# A nanobody against archaeal ribosomal protein uS9

The target is the archaeal small ribosomal subunit protein uS9: MSKIINTSGKKKTAVARATVKEGKGRIRINSVPLEIYGTELSRLKISEPLLLLPGITDEIDISVEVQGGGYMGQADAIRTAIGRGILNWYNDPKIKDAYLAYDRTLLVNDSRQKEAKKPHGRGARKKFQKSYR

The starting binder is a nanobody: QVQLVESGGALVQPGGSLRLSCAASGFTFSKGYLRWYRQAPGKEREWVAGMMPRKNYTSYEDSVKGRFTISRDDARNTVYLQMNSLKPEDTAVYYCNVYTLRNYWGQGTQVTVSS

The two are predicted to dock like this:
Amino acid sequence: MSKIINTSGKKKTAVARATVKEGKGRIRINSVPLEIYGTELSRLKISEPLLLLPGITDEIDISVEVQGGGYMGQADAIRTAIGRGILNWYNDPKIKDAYLAYDRTLLVNDSRQKEAKKPHGRGARKKFQKSYR
Amino acid sequence: QVQLVESGGALVQPGGSLRLSCAASGFTFSKGYLRWYRQAPGKEREWVAGMMPRKNYTSYEDSVKGRFTISRDDARNTVYLQMNSLKPEDTAVYYCNVYTLRNYWGQGTQVTVSS
């Protein structure tokens, strides 16, 4: 079988494109194995879709190409691309529910702009974010 | 090498409390998904509780919600499972697990809840 799933993720100017294929759990970012990619903080963030569902990637390979933005924006973009890739590969509501319960940005791009990242964290900030439209 | 050692398993009466510990060497808990599993005789190993390395997000199997609490002490490199209001059906070998893109397991500690 040659099933292929293509997904993407974005954060600021960073864009990541994930390709999911049948495989043996290999995950590469710009051809670098995830286990040695970037900084520890980046790897931890990128790994969240895998950490929430241990073993979920054992029978697939994921390749991500990422460009643009800084390394943390890239990590966010990669993280969303992978989360979408895994969900679309299995198309299982339990996976979707698990990801949404933890952090919706595993499946949905974070649309906040850099200026809107000032500390806030209350419901009033949700209203503030809507005014950007 | 990574070693995980569980301790704290005991025989307790129904309604009692027990705290399990899992000490790690060769690994830092802050980098992985921390989990507790249990296996009753004749049953498959089942997940009990988990904690994400970021956000201190915790999750629990339905039958233990409100009774069990997972926590960690990063300075001691130890994860805990506080078990309250214990029931006979909680009787099992409890296993510590750390997932960091591969699985690490402890040897298990026996918890028996019996009159």

The site is largely helical, with the target's L44, L51, L52 and Y102 offering nonpolar surface beside its acidic E48 and D103. The binder meets it with Y33 in CDR1, M52 through K55 and Y57 in CDR2, and Y99 and L101 in CDR3. Numbering is sequential along each chain, with no antibody scheme applied.

All structures and binding outcomes here are computed, and none has been tested by experiment. Each step makes two substitutions in the parent, the best design so far.

## Step 1: R54Y and Y99F

In the R54Y/Y99F variant, the binder's predicted hold on the target is far weaker. In the parent, R54 forms salt bridges with the target's E48 and D103, and Y99 rests against its L51. Tyrosine cannot supply that charge, and phenylalanine drops a hydroxyl. The variant has no reliable placement, so its contacts are unknown.

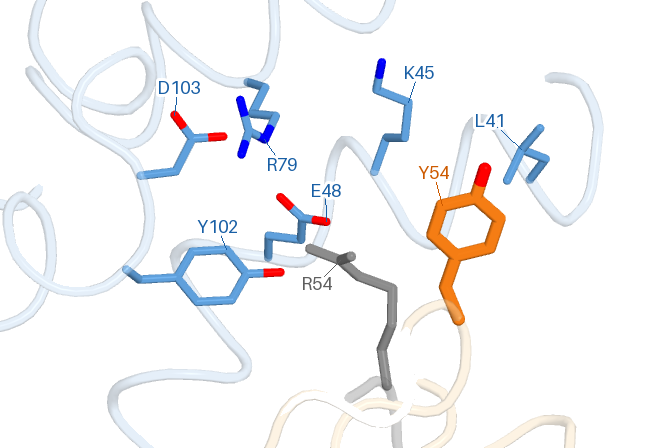
R54Y near the target's E48, R79 and D103, with the old side chain gray, the new one orange and target residues blue. Throughout, dashed lines are the polar contacts of just the one model drawn; the discussion ignores those that don't recur across predictions.

## Step 2: R54K and K55M

With R54K and K55M, the binder is expected to bind much less tightly. The parent's K55 lies against the target's Y102 and pairs with D103. Methionine removes that charge, while lysine at 54 lacks arginine's broad guanidinium group. No clear pose emerges, plausibly because the acidic patch is less well served.

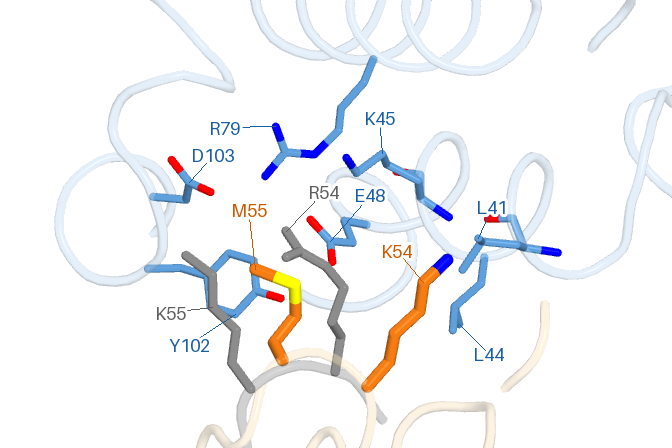
R54K and K55M laid onto the parent's pose, near the target's E48, Y102 and D103.

## Step 3: M52K and R54F

If you make M52K and R54F in this binder, predicted binding goes down sharply. The parent's M52 nestles among the target's E48, L52 and Y102. Lysine brings charge to this mostly nonpolar spot, while phenylalanine removes it from the salt-bridging position. Either could explain why the docking becomes uncertain.

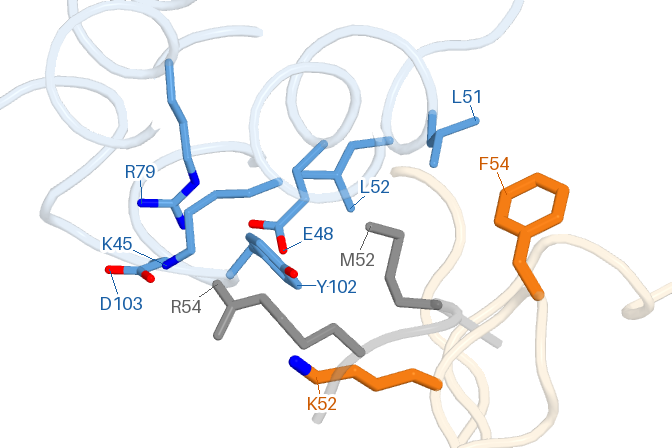
M52K and R54F near the target's E48, L52, Y102 and D103.

## Step 4: Y33L and K55N

According to the structural model, Y33L with K55N greatly decreases binding. Leucine replaces the ring that touches the target's L51, and asparagine is too short and neutral to reproduce lysine's bridge to the target's D103. Without a dependable pose, the two effects cannot be separated.

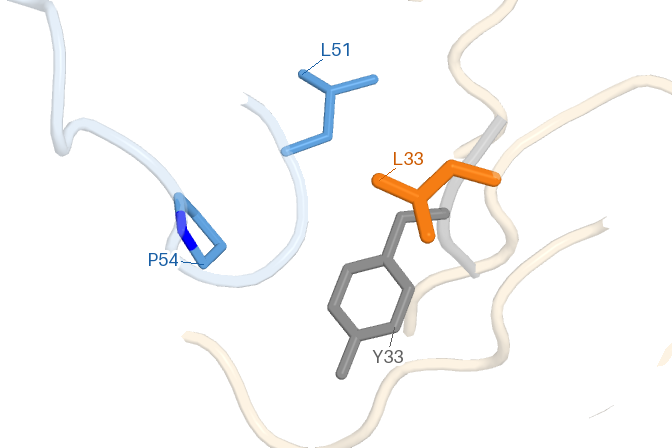
Y33L near the target's L51 and P54.

## Step 5: S30P and L101F

Against the parent, S30P with L101F likely ties on binding. Neither serine nor proline at 30 steadily touches the target. The binder's F101 keeps leucine's contacts with the target's L34 and E35 and adds R43 and S47. The pose shifts, bringing the binder's W47 against the target's P54. The added contacts bring no net gain, and the parent stays.

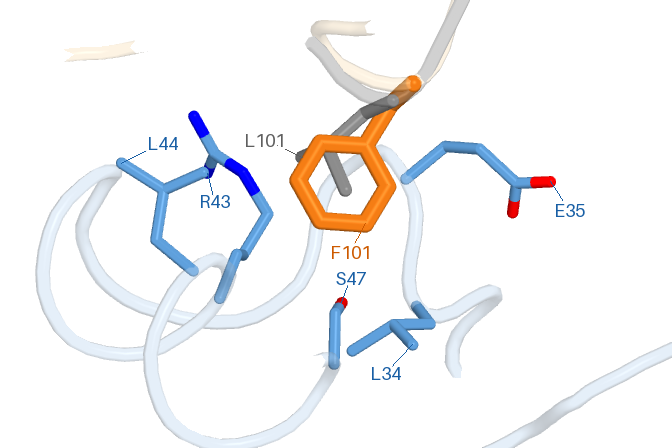
L101F near the target's L34, E35, R43 and S47, with the old binder laid onto the new pose.

## Step 6: R35E and Y57H

With R35E and Y57H introduced, predicted affinity falls steeply, and no arrangement is convincing. The parent's R35 has no steady target contact, though reversing its charge could matter near acidic residues. Its Y57 leans on the target's Y102, where the smaller, more polar histidine may fit poorly.

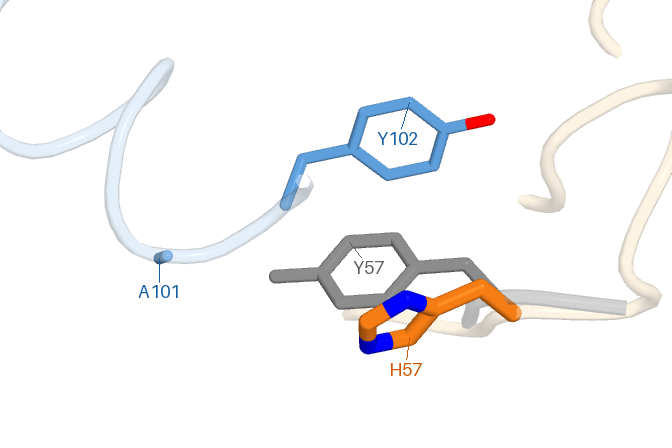
Y57H laid onto the parent's pose, beside the target's A101 and Y102.

## Step 7: Y33D and M52W

In the Y33D/M52W variant, the modelled hold on the target is far weaker. Aspartate puts a charge where tyrosine meets the target's L51, and rigid tryptophan may crowd the space that methionine fills beside the target's L52 and Y102. These remain inferences, since the complex is poorly defined.

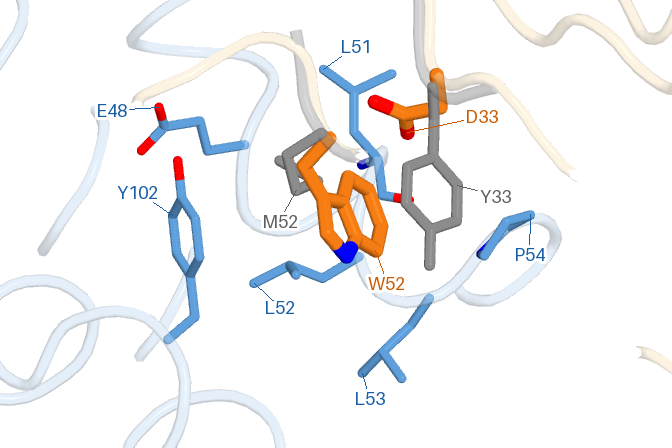
Y33D and M52W laid onto the parent's pose, near the target's E48, L51, L52 and Y102.

## Step 8: K55R and Y57G

With K55R and Y57G, the binder is expected to bind less tightly. Both original residues touch the target's Y102. Arginine retains the charge that pairs with the target's D103, but glycine removes a whole ring. Lost packing is a plausible cause, with no trustworthy pose to confirm it.

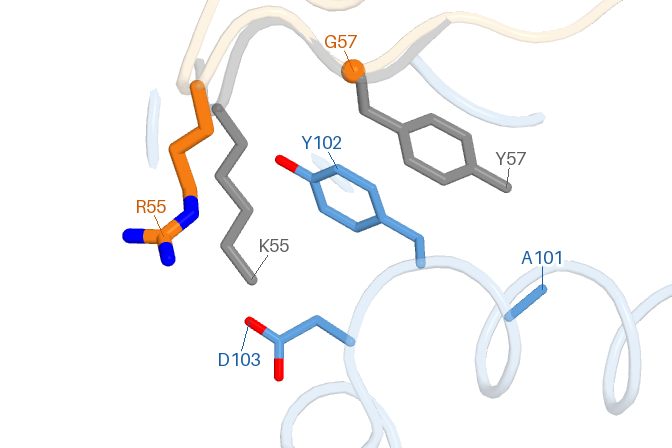
K55R and Y57G laid onto the parent's pose, near the target's A101, Y102 and D103.

## Step 9: Y33R and P53I

If you make Y33R and P53I, predicted binding drops a long way, leaving the binder's position unresolved. Arginine offers a charged group to the target's nonpolar L51. Isoleucine could still suit the target's L44, which P53 touches, but it gives up proline's restraint on the CDR2 backbone.

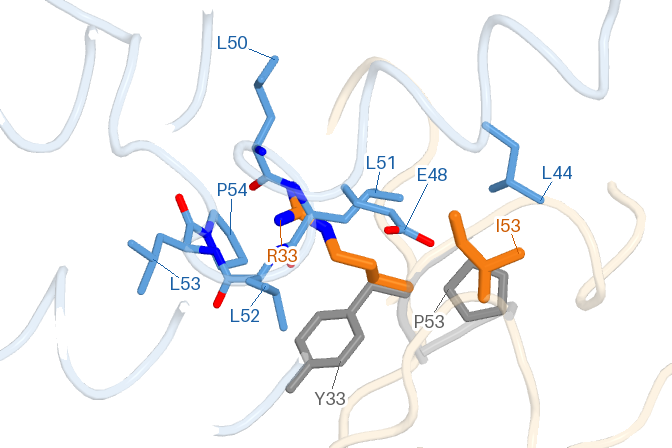
Y33R and P53I laid onto the parent's pose, near the target's L44 and L51.

## Step 10: F29V and R54Y

According to the model, F29V with R54Y decreases binding substantially, and no pose stands out. The parent's F29 makes no steady target contact. As in step 1, tyrosine at 54 forfeits the salt bridges to the target's E48 and D103, making it the likelier cause.

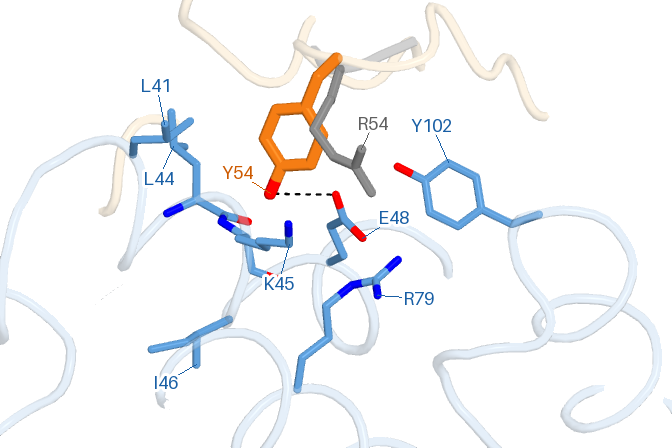
R54Y near the target's K45, E48 and R79.

## Step 11: S30D and Y57K

Against the parent, S30D with Y57K likely loses by a wide margin. Aspartate adds negative charge at a position with no steady target contact, and lysine replaces the flat ring beside the target's Y102 with a flexible, charged chain. Either might account for the uncertain docking.

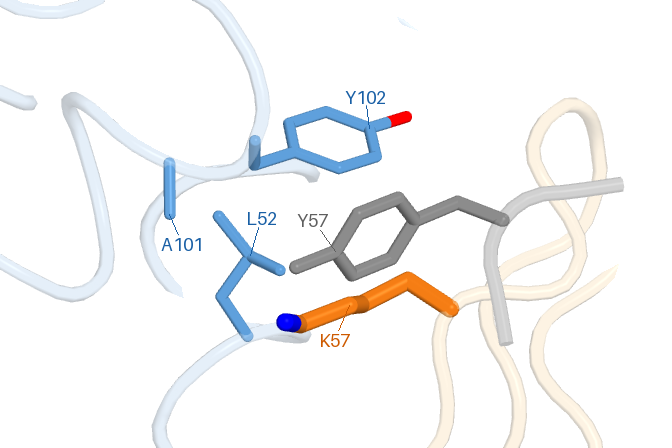
Y57K near the target's L52, A101 and Y102.

## Step 12: Y33F and Y57L

With Y33F and Y57L introduced, computed affinity falls markedly, and the binder finds no well-defined seat. Both replacements are hydrophobic, yet one removes the hydroxyl near the target's L51 and the other the ring against its Y102. Nonpolar character alone appears insufficient for this pair of positions.

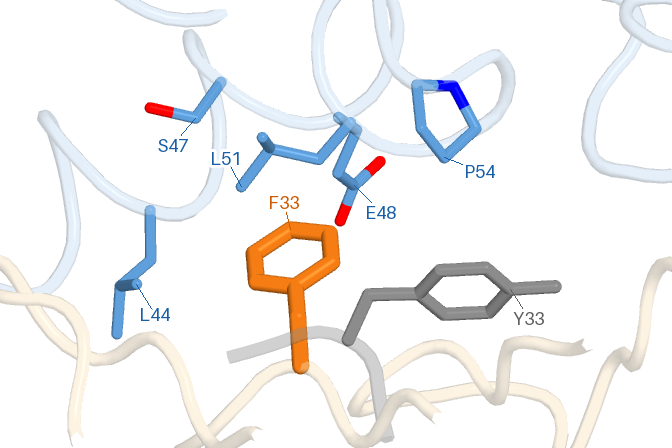
Y33F near the target's S47, E48, L51 and P54.

## Step 13: S30R and L34A

In the S30R/L34A variant, the predicted hold on the target is stronger. The binder's R30 only grazes the target's L44, where serine had no steady contact, and the binder's position 34 has none before or after. These contacts do not explain the gain, though an indirect effect on CDR1 shape is possible. Both substitutions carry forward into the new parent.

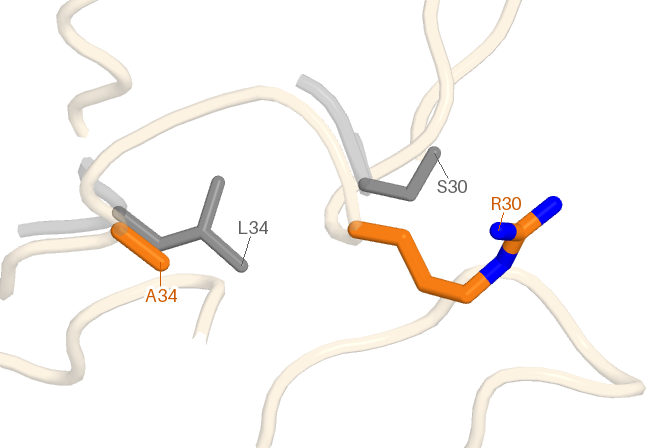
S30R and L34A, with no target residue close enough to be drawn.

## Step 14: Y33N and L101I

With Y33N and L101I, the binder is expected to bind less tightly. In the new parent, Y33 spans the target's L51, L52 and P54, whereas the smaller asparagine reaches only L51. Isoleucine at 101 trades the target's L34 and L50 for E35.

The pose shifts. The binder's W47 gains contact with the target's P54, but its K31 loses a salt bridge to the target's E40, and its Y57 leaves the target's A101. Thinner nonpolar coverage and the lost charge pair probably outweigh the gain, and the parent is retained.

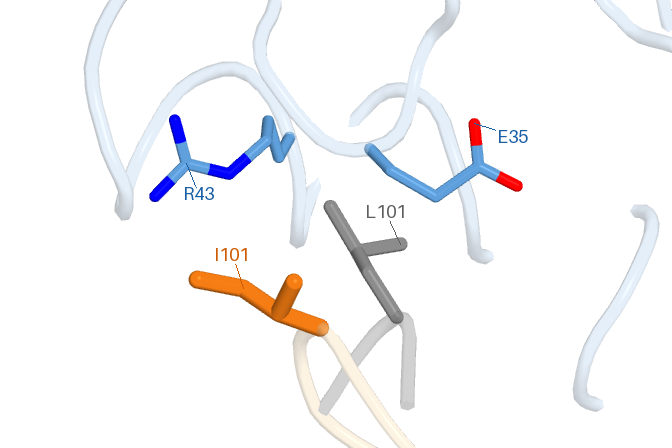
L101I near the target's E35 and R43, with the old binder laid onto the new pose.

## Step 15: F29V and Y57W

If you make F29V and Y57W, predicted binding goes up greatly. The parent's Y57 touches the target's L52, A101 and Y102. Tryptophan keeps the L52 and Y102 contacts and forms a hydrogen bond to the backbone of A101. Meanwhile, the binder's L101 exchanges the target's L34 for L51.

A broad ring that also hydrogen-bonds plausibly suits this spot, consistent with the losses when histidine, glycine, lysine or leucine occupies it. F29V may contribute indirectly, although neither residue at 29 steadily contacts the target. Both substitutions are kept.

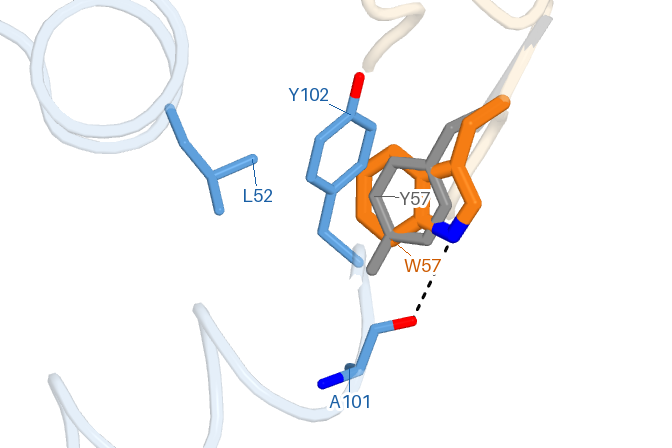
Y57W beside the target's L52, A101 and Y102.

## The resulting design

The best design carries F29V, S30R, L34A and Y57W: QVQLVESGGALVQPGGSLRLSCAASGFTVRKGYARWYRQAPGKEREWVAGMMPRKNWTSYEDSVKGRFTISRDDARNTVYLQMNSLKPEDTAVYYCNVYTLRNYWGQGTQVTVSS

It is predicted to bind far better than the starting nanobody, with moderate confidence in the modelled interface.

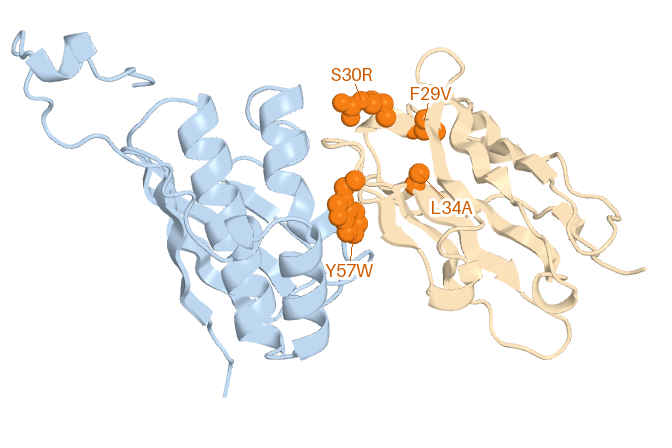
The whole final complex, with the target pale blue, the binder pale orange and side chains that differ from the start as orange spheres.

## What this target wants

The predictions favor positive charge facing the acidic residues. The binder's R54 bridges to the target's E48 and D103 despite the nearby positive K45 and R79, while the binder's K55 pairs with D103 and its K31 with E40.

They also favor close nonpolar coverage of the target's L44, L50, L51, L52 and P54, shared among the binder's Y33, M52, P53, Y99 and L101. At binder position 57, they favor a large aromatic residue that can lie against the target's Y102 and hydrogen-bond to the backbone of A101.

The changes to avoid are replacing the binder's R54 or Y33, neutralizing K55, putting charge or bulk at 52, and shrinking the ring at 57. Because every substitution came with a partner, these preferences are inferences from pairs.